The target, a nuclear transport factor 2 family protein from Mycobacterium sp.: MSASDCEVMKEFFECFATGDIPGCMARMHDDCVLVEGEGLPHSGTFVGGEGFLQLVTKIGQIYSGAMLSEVVVYDAGEYVVARMIGTFTSRSNGLTVSQPITEHYWLTGGKVTRADVYYKDPSAFDALTADAEVSA

The starting design, a 64-residue minibinder: MSKKKIPPVIFDFPRLKIIIKLVKAHAKEMKRRDAASPKGKLSAAERKKAMEQFKARNAEVFAR

The predicted pose of the binder on its target:
Amino acid sequence: MSASDCEVMKEFFECFATGDIPGCMARMHDDCVLVEGEGLPHSGTFVGGEGFLQLVTKIGQIYSGAMLSEVVVYDAGEYVVARMIGTFTSRSNGLTVSQPITEHYWLTGGKVTRADVYYKDPSAFDALTADAEVSA
Amino acid sequence: MSKKKIPPVIFDFPRLKIIIKLVKAHAKEMKRRDAASPKGKLSAAERKKAMEQFKARNAEVFAR
Repeated sequence: MSASDCEVMKEFFECFATGDIPGCMARMHDDCVLVEGEGLPHSGTFVGGEGFLQLVTKIGQIYSGAMLSEVVVYDAGEYVVARMIGTFTSRSNGLTVSQPITEHYWLTGGKVTRADVYYKDPSAFDALTADAEVSA
Repeated sequence: MSKKKIPPVIFDFPRLKIIIKLVKAHAKEMKRRDAASPKGKLSAAERKKAMEQFKARNAEVFAR
């Protein structure tokens, strides 16, 4: 695994941080499979750049605020690891969850082919949708 | 030092909604240009130039 894969992921997050969505998508294979953590309101499997757009859209539908902070990217040999703090505020009840997230990225030819995302405590998100279910 | 700090990714949802719409339109145009290209896709240089022009045309959204 080359140091260039880690640099690609640093560039991905720098693009994301500035709103350069095309830059994010350019670093993804068309068939890239992104598996967002299990048991979350925004959980799912998202394919390619279009899938990435769908994920960001879904997050905006559920949350009034979202932030990924303290992003650090590590060369883990076979894959790249990104560690961060995810902070999410619910549109339905205004509550906030903040917790560590770890993401694993496989790259081929300098583009992401697979992303596997882990939240430290997905059950904490249960509180973020409770009022939406009641009010419906 | 050797690990440059990555800025926080703050989801500005009104801005992101606009960006996503524009990006989808650009992707559709790039598919049309790929299909019209002699090699079935634009060169890296052509794609980069098209992206620069796209961002320039939409500088209000992409500027900070």

The site combined a target strand around Ala66 and Leu68 with helical surfaces spanning roughly Lys10 to Met25 and Glu50 to Gln61. The binder's N-terminal loop lay along the strand, where its Val9 and Phe11 made backbone hydrogen bonds, and its two helices covered neighbouring nonpolar target residues such as Ile21, Pro22 and Leu53.

All structures and binding effects described here were computed, not measured. Each design was made from, and compared with, the best one so far, called the parent.

## Design 1: M51Y

Met51, in the binder's second helix, rested against target Pro22. Following M51Y, predicted binding was reduced, and the substitution was dropped. Tyrosine still touched Pro22, so the contacts did not explain the loss.

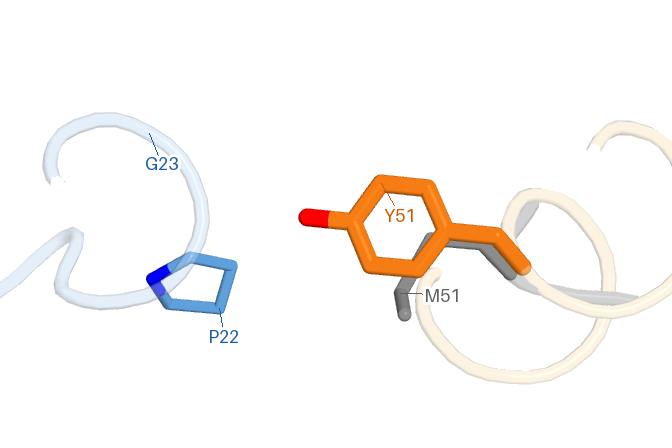
M51Y near target Pro22 and Gly23, with the old binder laid onto the new pose (old side chain gray, new one orange, target residues blue). The close-ups each come from a single predicted structure, whose polar contacts are dashed; the description keeps to bonds found in a majority of the models.

## Design 2: R15Q

Arg15, in the binder's first helix, hydrogen-bonded to the backbone of target Thr18. For R15Q, the prediction was much weaker binding than the parent's. Glutamine only grazed target Gly19, the pose shifted, and binder Phe13 lost target Ile59, Gly60 and Ser64. Arginine's reach may have helped hold the helix in position, and it was retained.

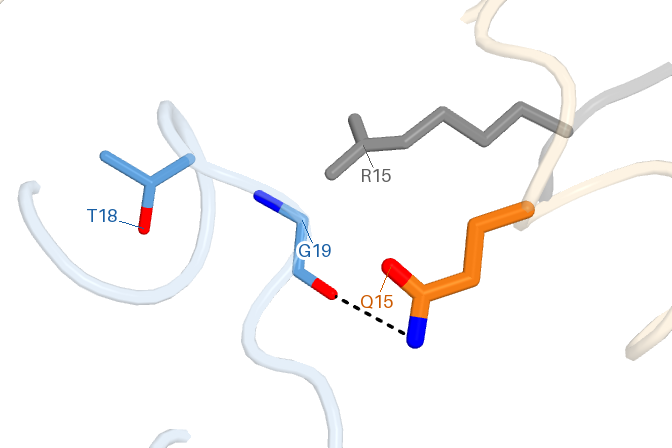
R15Q beside target Thr18 and Gly19.

## Design 3: R64K

The binder's C-terminal Arg64 hydrogen-bonded to the backbone of target Ala17. The computed consequence of R64K was strengthened binding, and this design became the parent. Lysine gave up that bond and lay against target Thr18. Its smaller tip may have fitted this edge more easily, although the contacts offered no clear explanation.

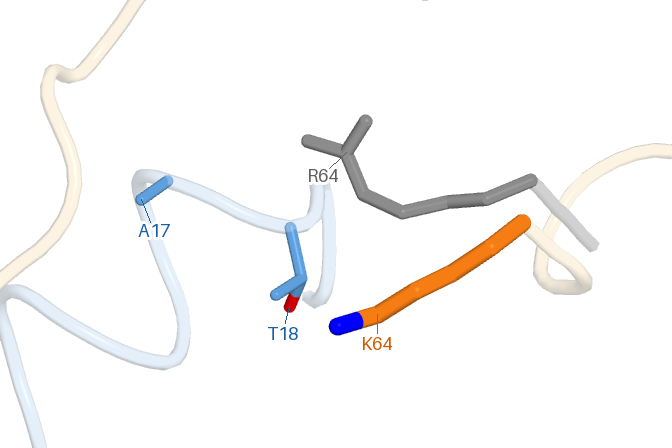
R64K beside target Ala17 and Thr18.

## Design 4: K5H, V9T and F54L

In the binder, Lys5 had no stable contact, Val9 sat against target Phe16, Ala17 and Leu68, and Phe54 brushed target Pro22. Together, the substitutions were predicted to impair binding severely, and none was kept.

Thr9 gained a hydrogen bond to the target's Ala17 backbone and kept its backbone pairing with Leu68, but no longer packed against that leucine. His5 grazed target Glu14, Leu54 met Pro22, and binder Arg15 lost its bond to target Thr18. A hydroxyl in a nonpolar patch may have been costly, but its effect was not isolated.

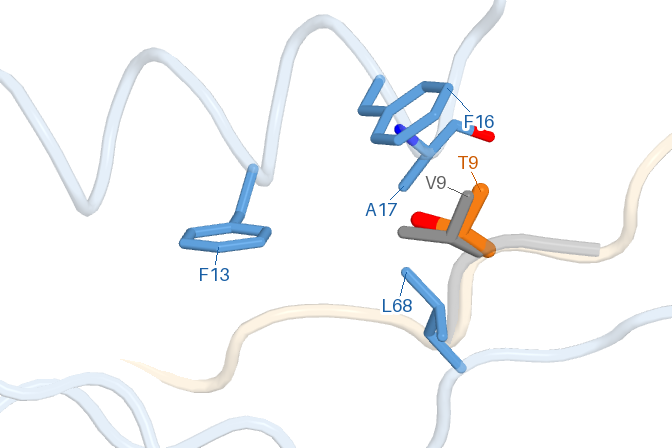
V9T among target Phe13, Phe16, Ala17 and Leu68.

## Design 5: I19S

Ile19, in the binder's first helix, covered target Gly19 and Ile21. The I19S variant was expected to lose affinity and was set aside. Serine scarcely reached either residue, and binder Arg15 lost its bond to target Thr18. The small polar side chain probably left this surface poorly covered.

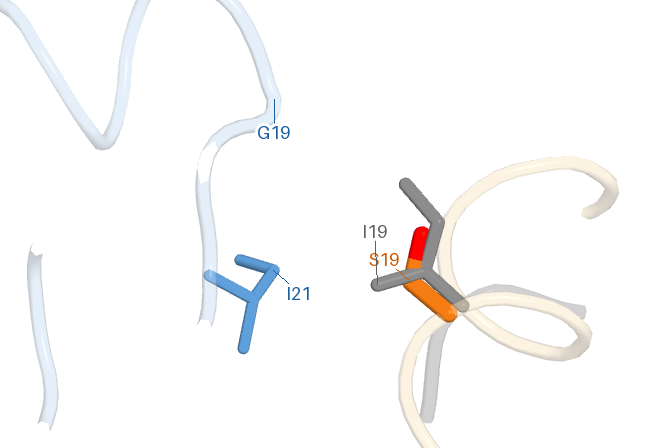
I19S beside target Gly19 and Ile21.

## Design 6: F11M

Phe11, in the binder's loop, contacted target Phe16, Ile59, Ala66 and Leu68. Following F11M, modelled binding was essentially unaltered, so the parent stayed. Methionine lost Ile59 but kept the other contacts and the backbone bond to Ala66, suggesting that a flexible hydrophobic chain could stand in for the ring.

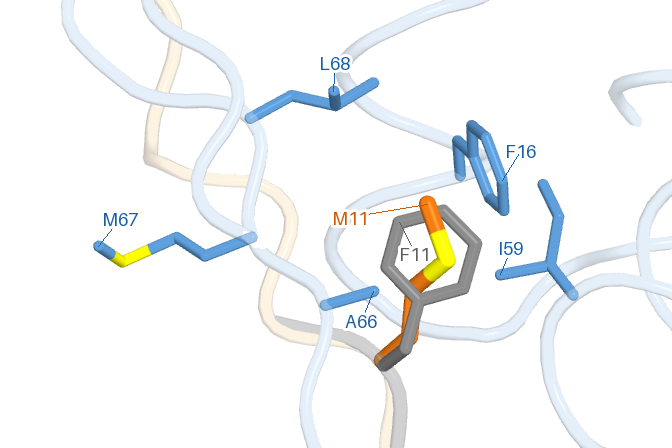
F11M among target Phe16, Ile59, Ala66 and Leu68.

## Design 7: F13Q

Binder Phe13, at the start of the first helix, lay across target Ile59, Gly60, Ser64, Gly65 and Ala66. The prediction for F13Q was greatly weakened binding, and it was rejected. In a shifted pose, glutamine hydrogen-bonded to the backbones of target Ala17 and Gly19, while binder Ile19, Ile20 and Val23 each lost a contact. Glycines leave the backbone accessible to a flat ring, and a polar amide probably could not replace that packing.

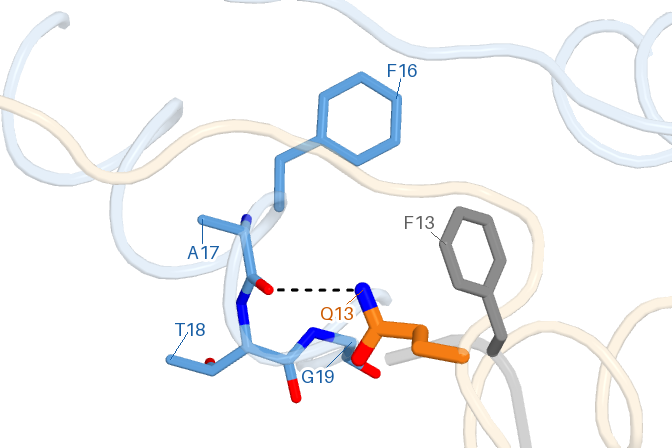
F13Q near target Phe16, Ala17, Thr18 and Gly19, with the old binder laid onto the new pose.

## Design 8: K24L

Lys24, in the binder's first helix, leaned on target Leu53. The predicted consequence of K24L was preserved binding, leaving the parent in place. Leucine touched the same residue, so the contact probably relied on lysine's hydrocarbon stem more than its charge.

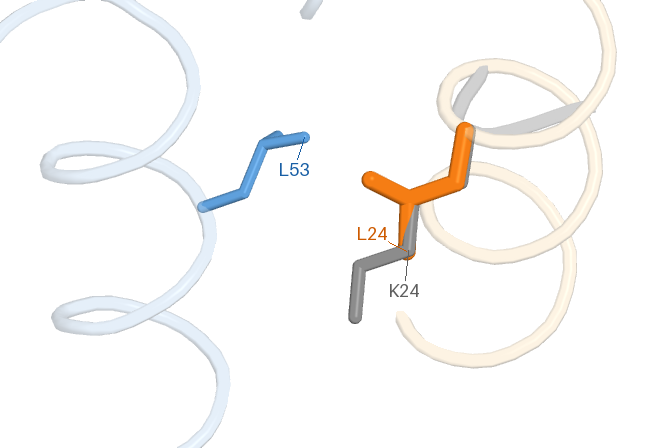
K24L beside target Leu53.

## Design 9: I6L, L16T and I19W

The binder's loop residue Ile6 touched target Lys10, Phe13 and Val71. In its first helix, Leu16 and Ile19 shared target Ile21, with Ile19 also reaching target Gly19. This combination probably impaired binding greatly, by the prediction, and was discarded. No reliable pose emerged, so lost packing at Thr16 and crowding by Trp19 were only possibilities.

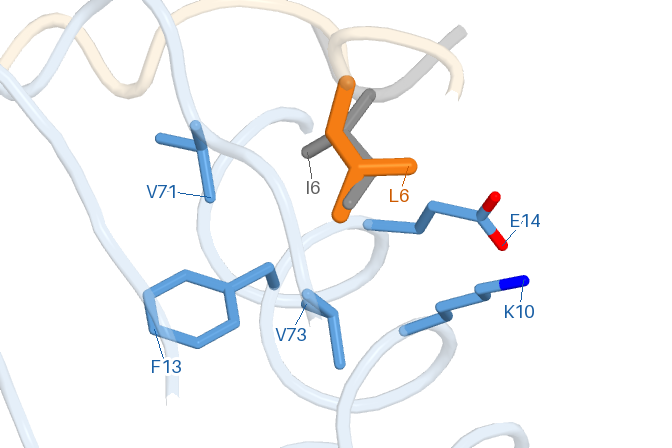
I6L near target Lys10, Phe13, Glu14, Val71 and Val73.

## Design 10: I10Y

Ile10, in the binder's loop, rested on target Met67. The I10Y variant was expected to keep roughly the parent's affinity and was not adopted. Tyrosine only skimmed target Ala66 and Met67. Side chains alternate direction along an extended segment, so this one probably faced away from the patch occupied by its neighbours.

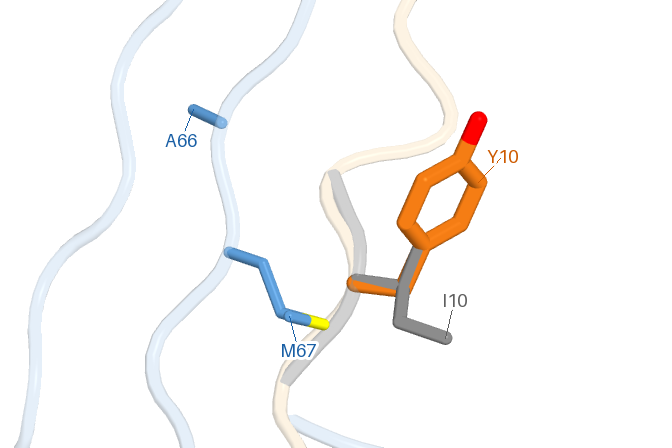
I10Y beside target Ala66 and Met67.

## Design 11: K5H, V9I and I20W

Binder Lys5 had no lasting partner, Val9 met target Phe16, Ala17 and Leu68, and Ile20 met target Leu53 and Val56. Following these substitutions, predicted binding was sharply reduced, and the parent stood. His5 remained free and Ile9 added target Phe13. Trp20 kept Leu53 but lost Val56, and binder Lys24 came off Leu53. Extra bulk at position 9 or 20 may have spoiled the fit.

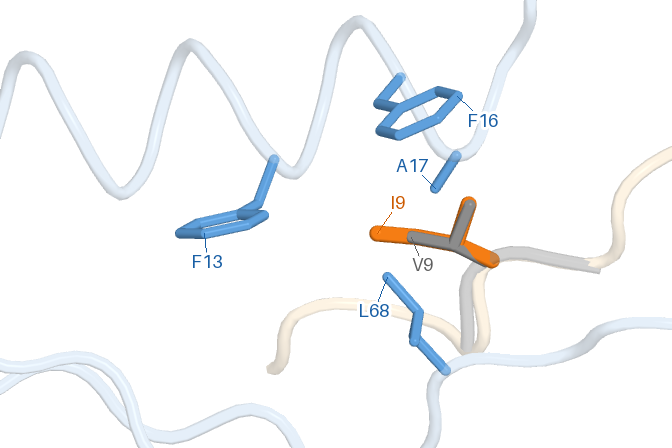
V9I among target Phe13, Phe16, Ala17 and Leu68.

## Design 12: F62M

Phe62, in the binder's second helix, lay against target Pro22. For F62M, computed binding was weaker than the parent's, so phenylalanine stayed. Methionine still reached Pro22, but aromatic rings stack well on proline, and a flexible chain may have been a poorer match.

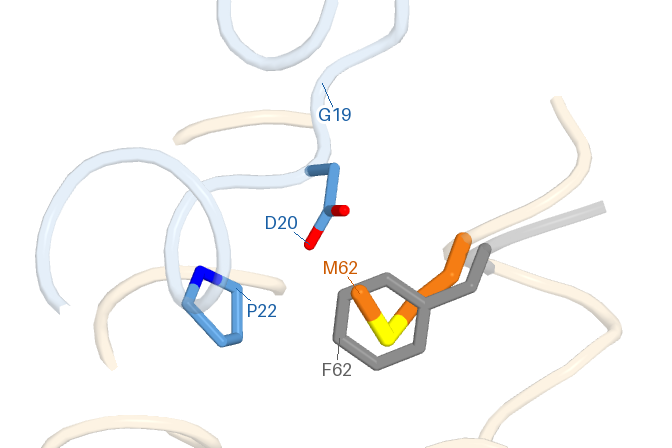
F62M near target Gly19, Asp20 and Pro22.

## Design 13: V9D

Binder Val9 occupied the patch formed by target Phe16, Ala17 and Leu68. The modelled consequence of V9D was greatly weakened binding, and it was rejected. The binder could not be placed with confidence. A likely reason was the cost of stripping water from a carboxylate among nonpolar side chains.

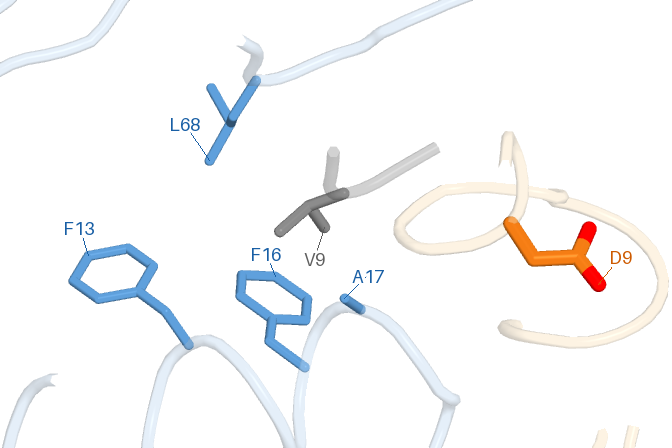
V9D laid onto the parent's pose, near target Phe13, Phe16, Ala17 and Leu68.

## Design 14: P7K, F11H and R15Q

Binder Pro7 touched target Ala17, Phe11 sat among target Phe16, Ile59, Ala66 and Leu68, and Arg15 bonded to target Thr18. These substitutions were predicted to impair binding severely and were dropped. There was no dependable pose to inspect. R15Q had been very damaging alone, so the roles of the other two remained unknown.

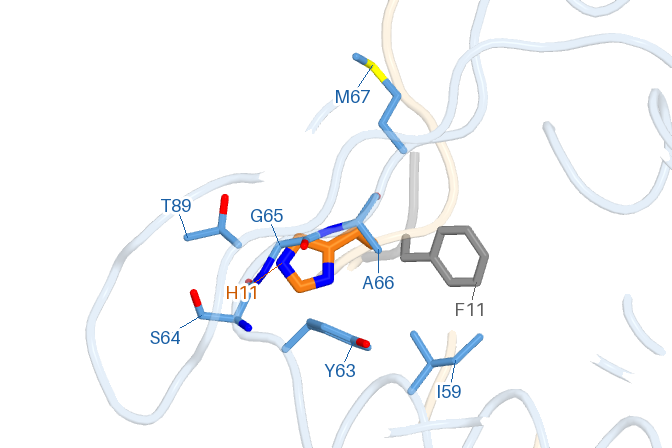
F11H laid onto the parent's pose, near target Ile59, Tyr63, Ala66 and Met67.

## Design 15: I10R

Binder Ile10 had target Met67 as its only partner. The I10R variant was expected to retain about the same affinity, and the parent was unchanged. Arginine still lay on Met67. Tolerance of both a ring and a charge suggested a largely exposed position.

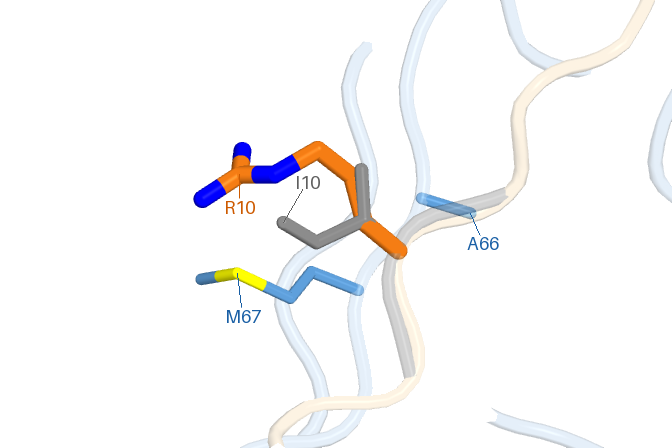
I10R beside target Ala66 and Met67.

## Design 16: P7R, F13G and R15A

Binder Pro7 met target Ala17, binder Phe13 covered the surface around target Gly60 and Gly65, and Arg15 bonded to target Thr18. Following these substitutions, computed binding was greatly reduced, and they were discarded. No trustworthy pose was found. Removing both the ring and the arginine probably cost two anchors, in line with the single substitutions at those positions.

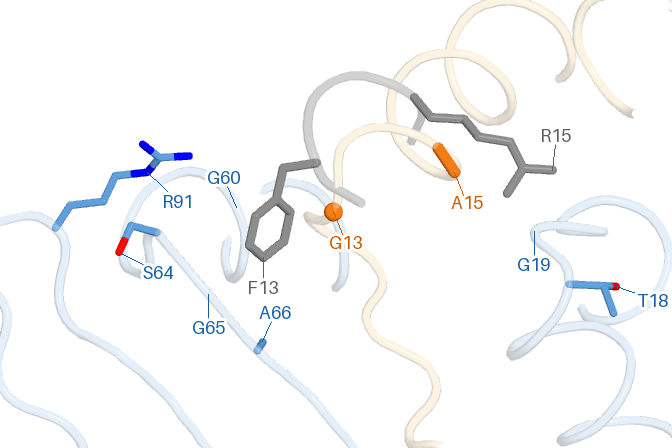
F13G and R15A laid onto the parent's pose, near target Thr18, Gly19, Gly60 and Gly65.

## Design 17: V9I, K24E and M51Y

Binder Val9 contacted target Phe16, Ala17 and Leu68, Lys24 touched target Leu53, and Met51 touched target Pro22. The prediction for this combination was much weaker binding, so the parent remained. All those contacts survived and Ile9 added target Phe13, although binder Lys55 lost Pro22. This explained little of so large a loss. M51Y had been unfavorable alone, but neither other substitution was isolated.

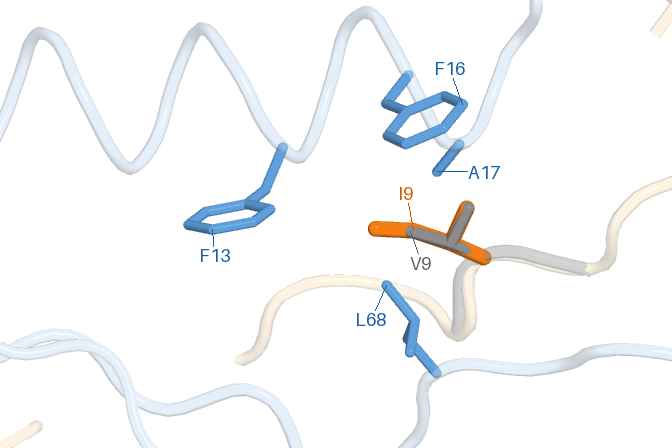
V9I with target Phe13, Phe16, Ala17 and Leu68.

## Design 18: F62N

The ring of binder Phe62 rested on target Pro22. The predicted consequence of F62N was severely weakened binding, and it was not kept. Asparagine left Pro22 and hydrogen-bonded to the backbone of target Gly19, while binder Arg15, Ile19 and Lys24 each lost a contact. The decline from phenylalanine to methionine to asparagine suggested a need for broad nonpolar cover on the proline.

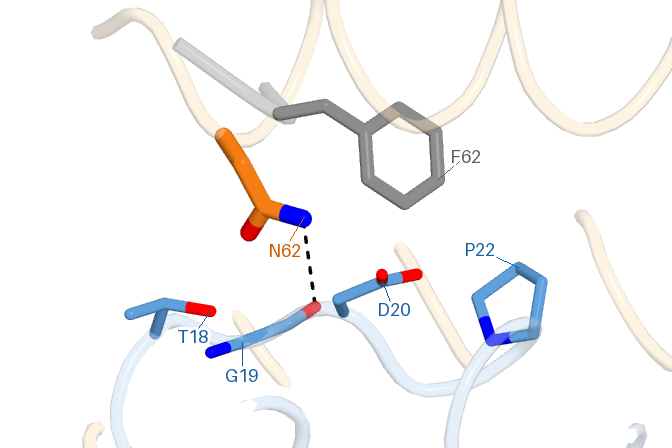
F62N near target Thr18, Gly19, Asp20 and Pro22.

## Design 19: V23Y, K55L and K64R

Val23, in the binder's first helix, touched target Pro22 and Met25. Lys55, in the second, touched Pro22 and formed a salt bridge with target Asp20, and Lys64 lay on target Thr18. Together, the substitutions were predicted to improve binding, and all were carried forward.

Tyr23 hydrogen-bonded to target Glu50 and Gln54 and packed against both and Leu53. Leu55 gave up the salt bridge and met Met25, while Arg64 only brushed target Thr18 and Gly19. Binder Arg15 moved its bond to the Gly19 backbone, and binder Leu16 and Ile19 each lost a contact. Tyrosine's ring and hydroxyl plausibly suited this partly polar target helix, as leucine suited methionine, but no single substitution could be credited.

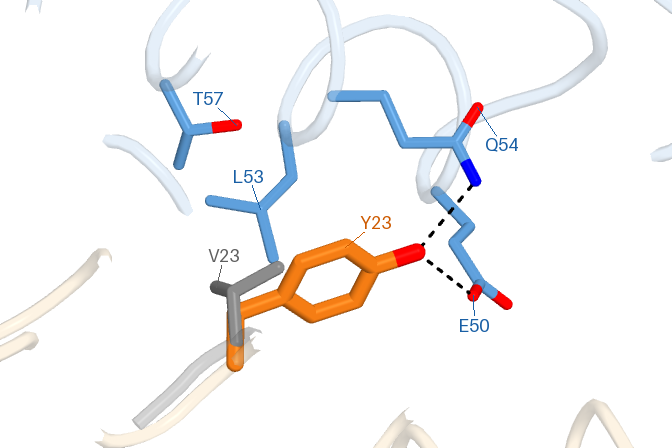
V23Y near target Glu50, Leu53, Gln54 and Thr57, with the old binder laid onto the new pose.

## What the predictions favored

Design 19 was the best overall: MSKKKIPPVIFDFPRLKIIIKLYKAHAKEMKRRDAASPKGKLSAAERKKAMEQFLARNAEVFAR

Because position 64 had returned to arginine, it differed from the start only by V23Y and K55L. It was predicted to bind better than the start, with a confidently modelled interface.

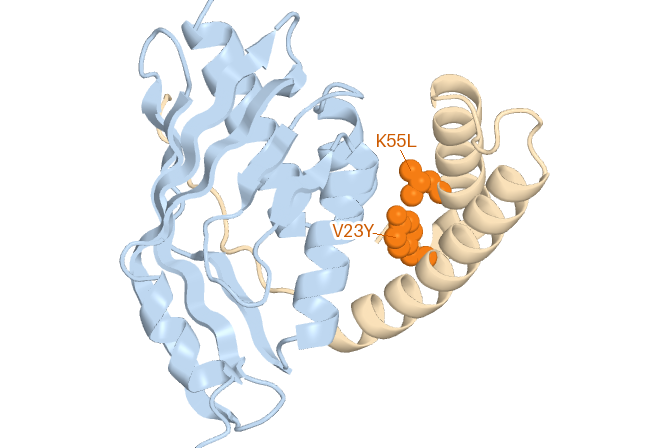
The final complex, with the target pale blue, the binder pale orange and the side chains changed by V23Y and K55L as orange spheres.

The predictions favored a binder loop paired through its backbone with target Ala66 and Leu68, carrying valine at position 9 and a large hydrophobic residue, phenylalanine or methionine, at 11. In the binder's helices, they favored Phe13 over the target's glycine-rich surface, Arg15 reaching the target backbone at Thr18 or Gly19, isoleucine over serine at 19, methionine over tyrosine at 51, and Phe62 on target Pro22. Tyr23 and Leu55 were favored as a pair, engaging target Glu50, Leu53, Gln54 and Met25.

Binder position 10 accepted tyrosine or arginine, and 24 accepted leucine, without predicted gain. The clearest things to avoid were a negative charge at 9, a shorter neutral residue at 15, and polar amides in place of the rings at 13 and 62, where new hydrogen bonds did not appear to repay the lost packing.